User: What surface does this nanobody cover? The target is a Rhodospirillaceae bacterium protein containing a calcium/calmodulin-dependent protein kinase II association domain.

Target sequence, possibly one domain of the protein: MKAVEFAANWVGVVNKKSVTQILGLYSESATLLPTFSAVPAKGHNQIETYFRKLLSRDAVAVELDDGSVSVDDISANIRATYGTYTFLYSEQGVQKSFPARFTFVLDTDKLAPIIHHHSSLIPPSP

Starting nanobody: QVQLVESGGALVQPGGSLRLSCAASGFTSEIFISRWYRQAPGKEREWVAGMNIIINKISYEDSVKGRFTISRDDARNTVYLQMNSLKPEDTAVYYCNVLSDRSYWGQGTQVTVSS

Backbone model:
Amino acid sequence: MKAVEFAANWVGVVNKKSVTQILGLYSESATLLPTFSAVPAKGHNQIETYFRKLLSRDAVAVELDDGSVSVDDISANIRATYGTYTFLYSEQGVQKSFPARFTFVLDTDKLAPIIHHHSSLIPPSP
Amino acid sequence: QVQLVESGGALVQPGGSLRLSCAASGFTSEIFISRWYRQAPGKEREWVAGMNIIINKISYEDSVKGRFTISRDDARNTVYLQMNSLKPEDTAVYYCNVLSDRSYWGQGTQVTVSS
Repeated sequence: MKAVEFAANWVGVVNKKSVTQILGLYSESATLLPTFSAVPAKGHNQIETYFRKLLSRDAVAVELDDGSVSVDDISANIRATYGTYTFLYSEQGVQKSFPARFTFVLDTDKLAPIIHHHSSLIPPSP
Repeated sequence: QVQLVESGGALVQPGGSLRLSCAASGFTSEIFISRWYRQAPGKEREWVAGMNIIINKISYEDSVKGRFTISRDDARNTVYLQMNSLKPEDTAVYYCNVLSDRSYWGQGTQVTVSS
């Protein structure tokens, strides 16, 4: 899988709502700075806890901003893949939209390549 | 009821080959990641090979590249490690690890490479 395609794959996996498959993308020592928590999640136990909370929300989904993805080659086996996606979920029957910026740091030598993932809300205006 | 059973470990001379099997039974969810680990006496357990079907990736530890091959047979729900050109340094207990609904470990199979 090419680094530029990774974000679309991650979005597809999250939308399947399988925490186990999501964890299969993260290395065992990965760090996640997640969109909806102020506290970093380190390692599978904390990352699992975060995604179980995220996926418990009504009508939760993620949409990749097609064409937003860029890749920086950091080293022979390290890629930084970044762009934007939007989290969607409903509260009390009202759909809400949360645009976010992401960076995946990928180790292409690892079976589960995410070693670092940062996701933060985009401010509503400059 | 979920079980992983490794088999195929044996005593073999240097340069020989072995095929390890990891038979999975009782699983109600698909196995997404399969791994082989090994642990030599007095050493920490080390990763050897893995297969991640979520992203279609197969990976090997450097010292086994070109000699070992991980594969699986979906009909038998079994993961294999084909080990060729075996060296005394490959002597270890080999463990199967899989990710399905959670992580599962087998009990290990002994491989001994000695003349």

Model: It covers a helical patch around the target's Thr20, Gln21, Gly24 and Leu25, along with Met1 and the loop from Thr108 to Pro113. Numbering is sequential along each chain, with no antibody scheme. All structures and outcomes here are computed, and none reflects a measured affinity. Each variant is built on and compared with the incumbent, the best design so far.

User: The binder's Phe32, in CDR1, rests against the target's Gln21. What does F32G do?

Model: Predicted binding is much weaker, and no reliable bound arrangement emerges. Glycine removes the ring and makes the backbone more flexible, either of which could matter.

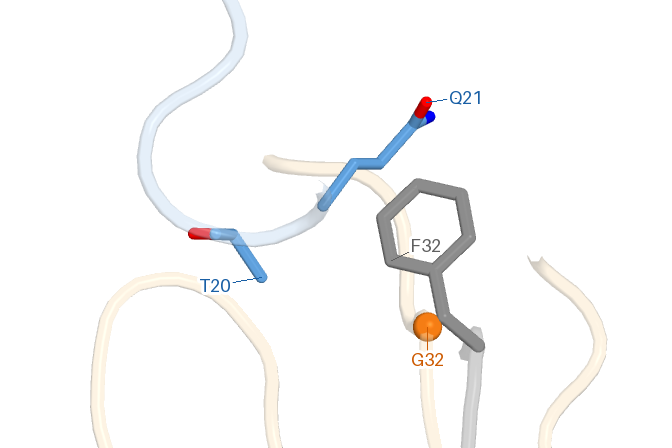
F32G near the target's Thr20 and Gln21, with the old side chain gray, the new one orange and target residues blue. The close-ups each come from a single predicted structure, whose polar contacts are dashed; only those that persist from model to model count as bonds in the text.

User: What about M51L in CDR2, where methionine only grazes the target's Leu111?

Model: It is predicted to be harmless, with no real gain, so the incumbent stays. Leucine is just as peripheral, which probably explains the tolerance.

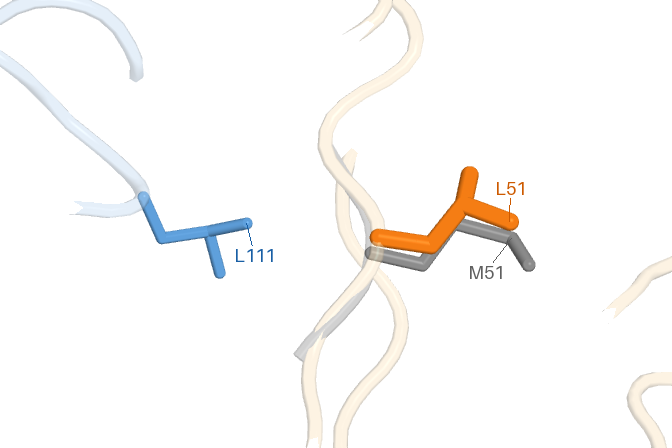
M51L beside the target's Leu111.

User: In CDR2, Asn52 hydrogen-bonds to the backbone of the target's Gly24 and Leu111 and leans on Leu111, while Ile55 meets the target's Met1 and Pro113. How does N52K/I55L fare?

Model: It underperforms badly in silico, without a dependable pose. A long, charged lysine is unlikely to reproduce the bonds of a short amide, but the change at 55 could also be responsible.

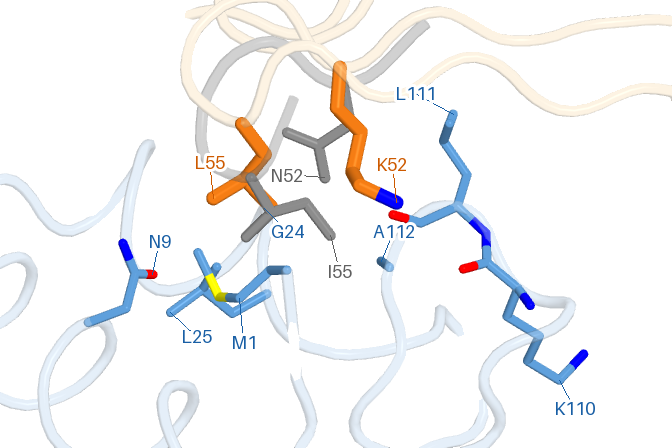
N52K/I55L laid onto the earlier design's pose, near the target's Met1, Gly24, Leu25 and Leu111.

User: Ile33 in CDR1 lies against the target's Gly24 and Leu111. What follows from I33F?

Model: The predicted effect is strongly negative, and the binder's placement becomes uncertain. Glycine lets a partner come very close to the helix, perhaps too close to fit an aromatic ring.

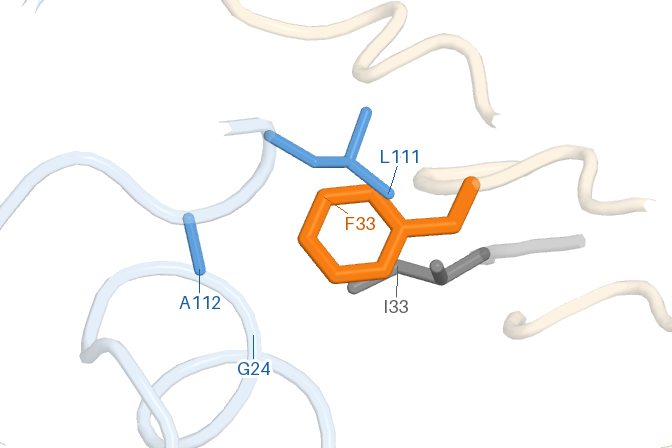
I33F with the target's Gly24, Leu111 and Ala112.

User: And I54F? That CDR2 isoleucine contacts the target's Gln21, Gly24 and Leu25.

Model: The modelled interaction gets far weaker, leaving no trustworthy complex. Phenylalanine is still hydrophobic, so its bulk or flat shape is the likely difficulty.

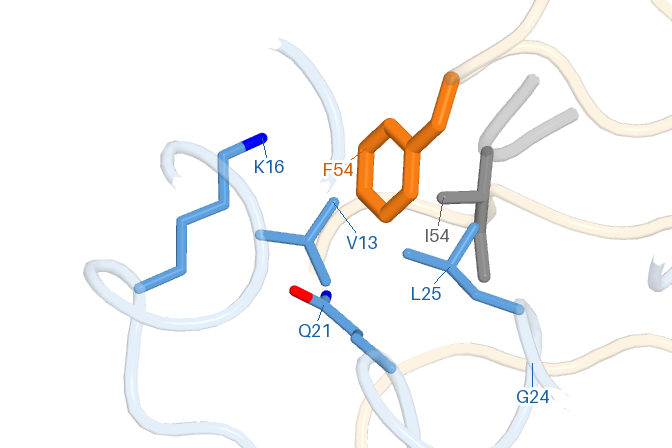
I54F among the target's Val13, Lys16, Gln21, Gly24 and Leu25.

User: Arg35, at the end of CDR1, just brushes the target's Leu111. What happens with R35Q?

Model: Predicted binding is much stronger, and this variant becomes the incumbent. Gln35 settles against Leu111. A shorter, neutral side chain plausibly suits that hydrophobic neighbor better than a bulky charged one.

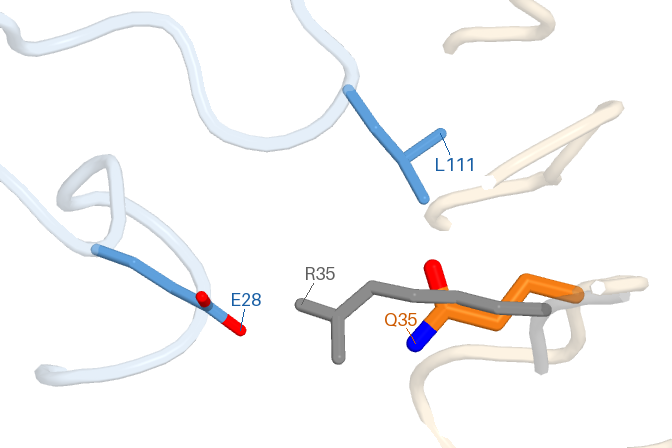
R35Q with the target's Glu28 and Leu111.

User: How about F32Y/I55D, replacing the ring by the target's Gln21 and the isoleucine by its Met1 and Pro113?

Model: The pair is predicted to be very harmful, and no convincing pose remains. Putting aspartate among nonpolar groups is probably costly, though tyrosine's added hydroxyl cannot be cleared of blame.

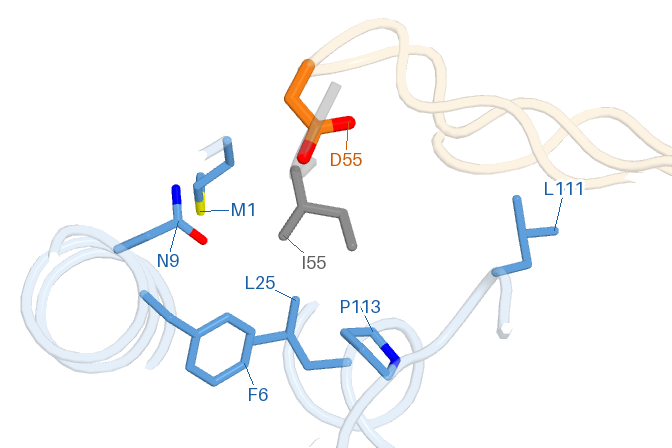
I55D laid onto the earlier design's pose, near the target's Met1, Phe6, Leu25 and Pro113.

User: In the incumbent, Ile54 touches the target's Gln21 and Leu25, and its backbone hydrogen-bonds to the target's Asn9. What does I54L give?

Model: It outperforms the incumbent in silico and replaces it. Leu54 keeps Gln21 and Leu25 and reaches the target's Val13, though the Asn9 bond goes. Elsewhere, the binder's Glu30 gains a hydrogen bond to Gln21, Ile55 meets the target's Phe6, and Leu99 slips off the target's Thr20. Leucine branches farther from the backbone than isoleucine, which may fill this spot better without phenylalanine's bulk.

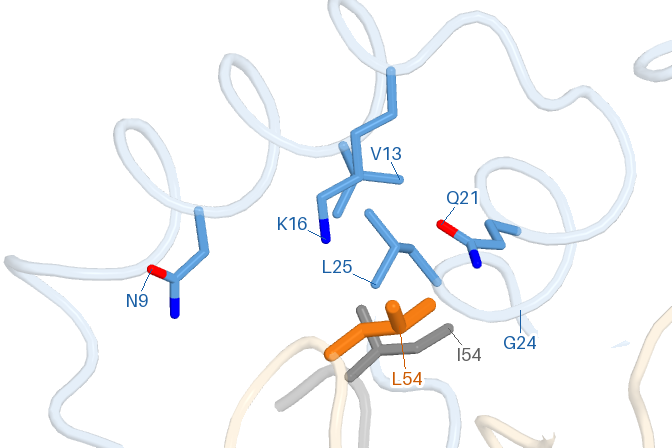
I54L near the target's Asn9, Val13, Gln21 and Leu25.

User: Glu30 in CDR1 now bonds to the target's Gln21. Lys57 in CDR2 lies along the target's Thr108, Lys110 and Leu111, hydrogen-bonding to the Thr108 backbone. What about E30P/K57H?

Model: The modelled interaction gets stronger, so both substitutions are carried forward. Pro30 hardly reaches Gln21. His57 hydrogen-bonds to the backbone of Thr108 and Lys110 and rests on the target's Met1, Thr108 and Leu111. The binder's Asn56 gains a backbone-to-backbone bond with Met1, Ile55 adds the target's Leu25, and Gln35 regains contact with Leu111. Histidine may fit this loop better, or proline may steady CDR1, but neither is isolated here.

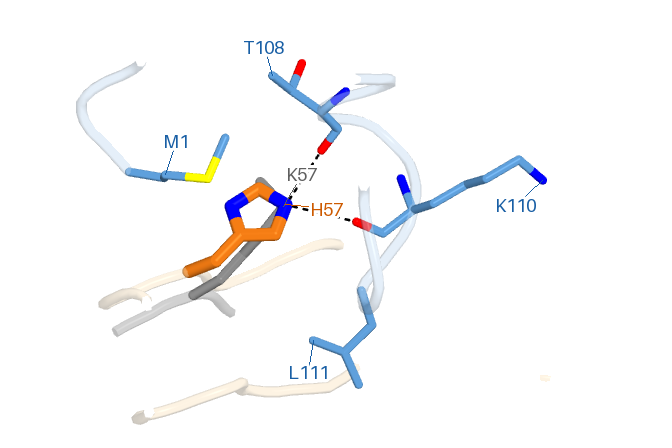
K57H with the target's Met1, Thr108, Lys110 and Leu111.

User: The binder's Gly50 in CDR2 skims the target's Leu111, and Leu99 in CDR3 is back against the target's Thr20. What is the result of G50I/L99Q?

Model: Predicted binding is far weaker, with no credible docked structure. Isoleucine could crowd a place that held no side chain, or glutamine could spoil a nonpolar contact.

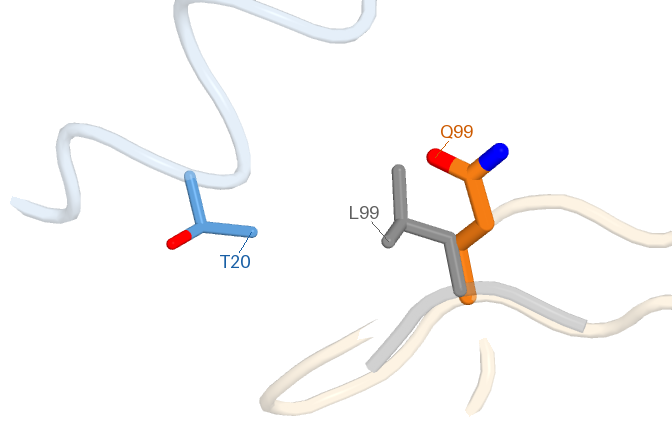
L99Q laid onto the earlier design's pose, beside the target's Thr20.

User: Ser100 and Asp101 in CDR3 are only marginally in touch with the target's Thr20. How does S100R/D101N do?

Model: The predicted effect is sharply negative, and the pose is no longer reliable. Such faint contacts don't explain that. The added positive charge or a reshaped loop might be involved.

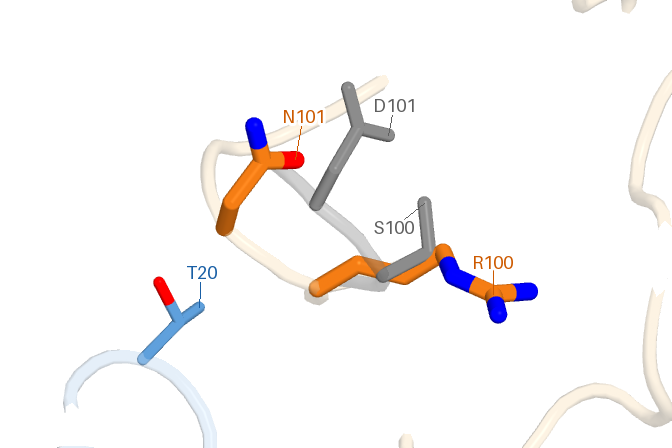
S100R/D101N laid onto the earlier design's pose, near the target's Thr20.

User: Consider L54R/H57S. Leu54 sits on the target's Val13, Gln21 and Leu25, and His57 links its Met1 with the Thr108 to Leu111 loop.

Model: This variant falls far short in silico and has no dependable placement. Arginine brings charge to a largely hydrophobic spot, and serine is probably too short to make histidine's contacts. Either could be enough.

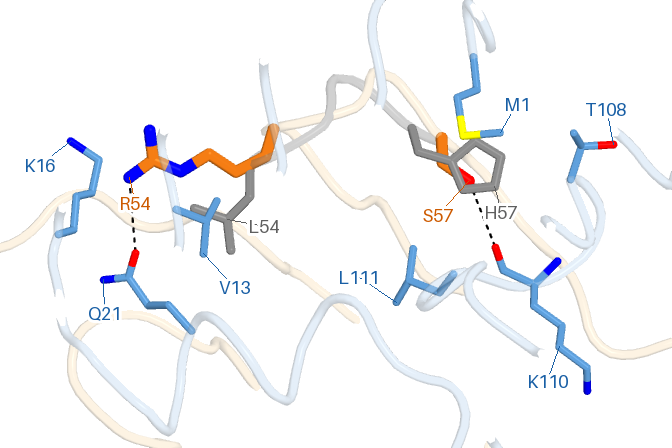
L54R/H57S near the target's Val13, Gln21, Thr108 and Leu111.

User: What does S100H do, given the serine's glancing contact with the target's Thr20?

Model: The modelled interaction gets much weaker. His100 is equally marginal, but the binder's Phe32 loses a contact it has with Thr20 in the incumbent. That hints at an indirect disturbance by the larger side chain, without fully explaining the size of the drop.

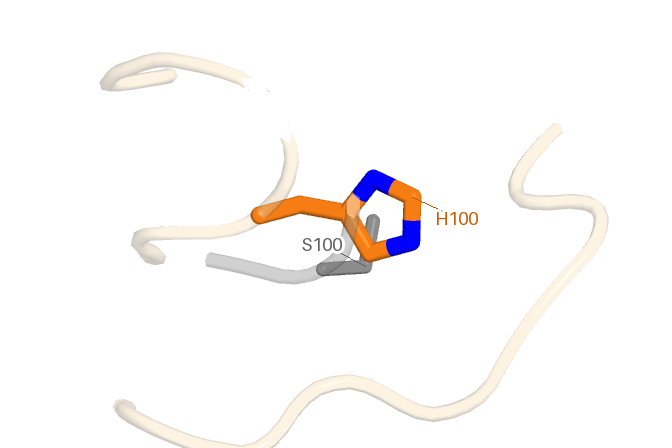
S100H, with no target residue close enough to be drawn.

User: Ser59 in CDR2 hydrogen-bonds to the backbone of the target's Asp109. What about S59R?

Model: Predicted binding is about the same, and the incumbent stays. Arg59 forms a salt bridge with Asp109, lies against it and the target's Leu111, and bonds to the Thr108 backbone. However, the binder's framework Lys65 loses its own salt bridge with Asp109, so the gain and loss may cancel.

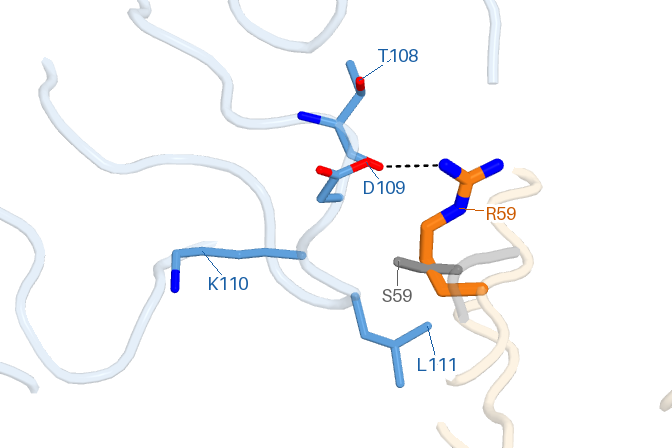
S59R with the target's Thr108, Asp109, Lys110 and Leu111.

User: Ile55 now nestles among the target's Met1, Phe6, Leu25 and Pro113. How does I55A fare?

Model: It is predicted to be very harmful, and no well-defined complex results. A lone methyl group probably leaves this hydrophobic hollow unfilled. This substitution shows that position 55 matters on its own.

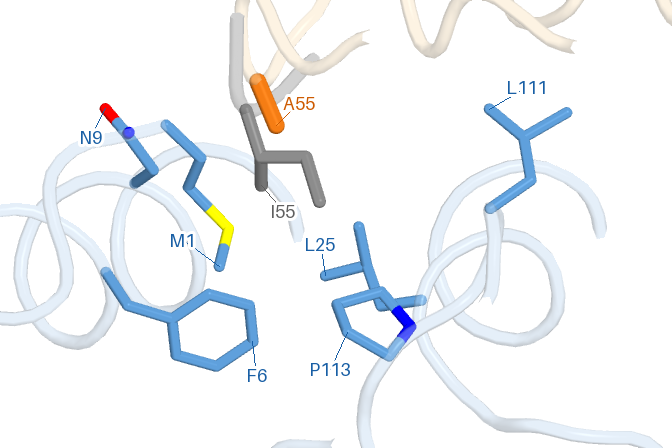
I55A laid onto the earlier design's pose, near the target's Met1, Phe6, Leu25 and Pro113.

User: Phe32 covers the target's Thr20 and Gln21, while His57 contacts its Met1, Thr108 and Leu111 and bonds to the loop backbone. What comes of F32H/H57K?

Model: It underperforms by a wide margin in silico, with the binder's position left in doubt. Lysine at 57 is compatible with a pose in earlier designs, so suspicion leans toward the more polar ring at 32, although the two effects cannot be separated.

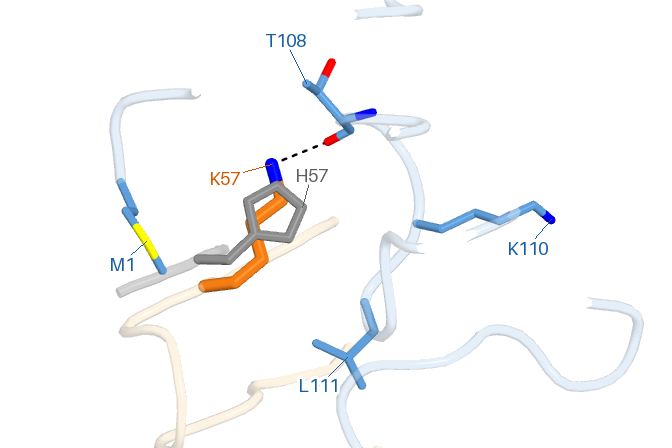
H57K with the target's Met1, Thr108, Lys110 and Leu111.

User: And S100P, at the CDR3 serine that grazes the target's Thr20?

Model: The predicted effect is neutral, so the incumbent is kept. Pro100 scarcely touches Thr20 either. Since proline is tolerated and histidine is not, compactness may matter more here than serine's hydroxyl.

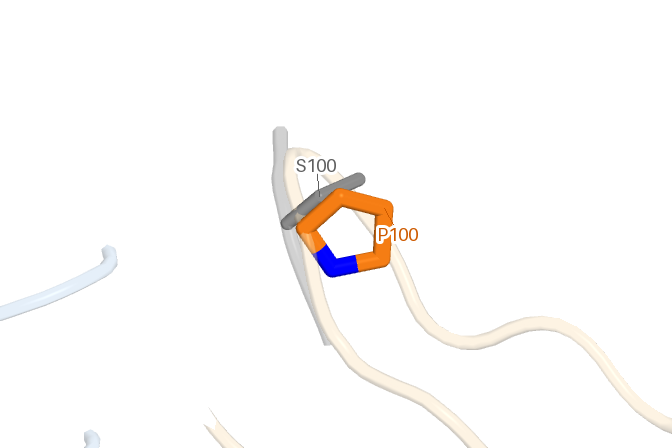
S100P, with no target residue near enough to be drawn.

User: Which design is best overall?

Model: The one carrying E30P/R35Q/I54L/K57H. Its predicted binding is much stronger than the starting nanobody's, and its interface is modelled with confidence.

Final sequence: QVQLVESGGALVQPGGSLRLSCAASGFTSPIFISQWYRQAPGKEREWVAGMNILINHISYEDSVKGRFTISRDDARNTVYLQMNSLKPEDTAVYYCNVLSDRSYWGQGTQVTVSS

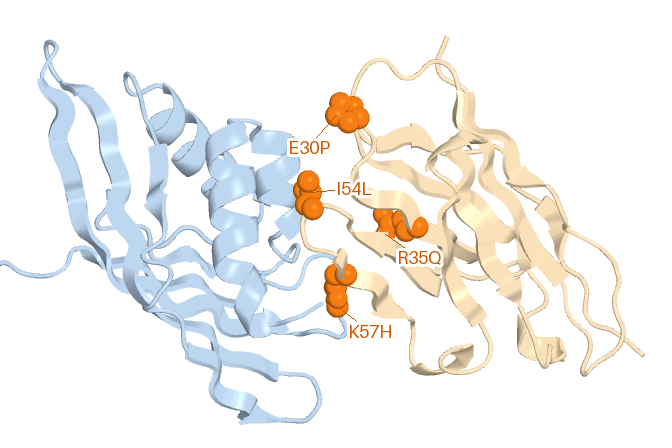
The final complex, with the target pale blue, the binder pale orange and side chains that differ from the start as orange spheres.

User: So what does this target want from a binder?

Model: The predictions favor a close aliphatic fit from CDR2, with leucine at 54 against the target's Val13, Gln21 and Leu25, and isoleucine at 55 among its Met1, Phe6, Leu25 and Pro113. In CDR1, they favor phenylalanine at 32 over the target's Thr20 and Gln21, isoleucine at 33 against Gly24, and neutral glutamine at 35 beside Leu111.

Around that core, the binder's Asn52, Asn56, His57 and Ser59 hydrogen-bond to the target's backbone, Lys65 pairs with the target's Asp109, and Leu99 rests on its Thr20. The case for His57 and Pro30 is a joint one, and Asn52 and Leu99 are only ever changed alongside another residue.

The predictions disfavor phenylalanine at 33 or 54, stripping down the side chain at 32 or 55, and bulk at 100. Charge at 54 or 55 also looks unfavorable, though that evidence comes from paired substitutions. Positions 51 and 59 allow some freedom, but a new salt bridge that displaces an existing one brings no predicted gain.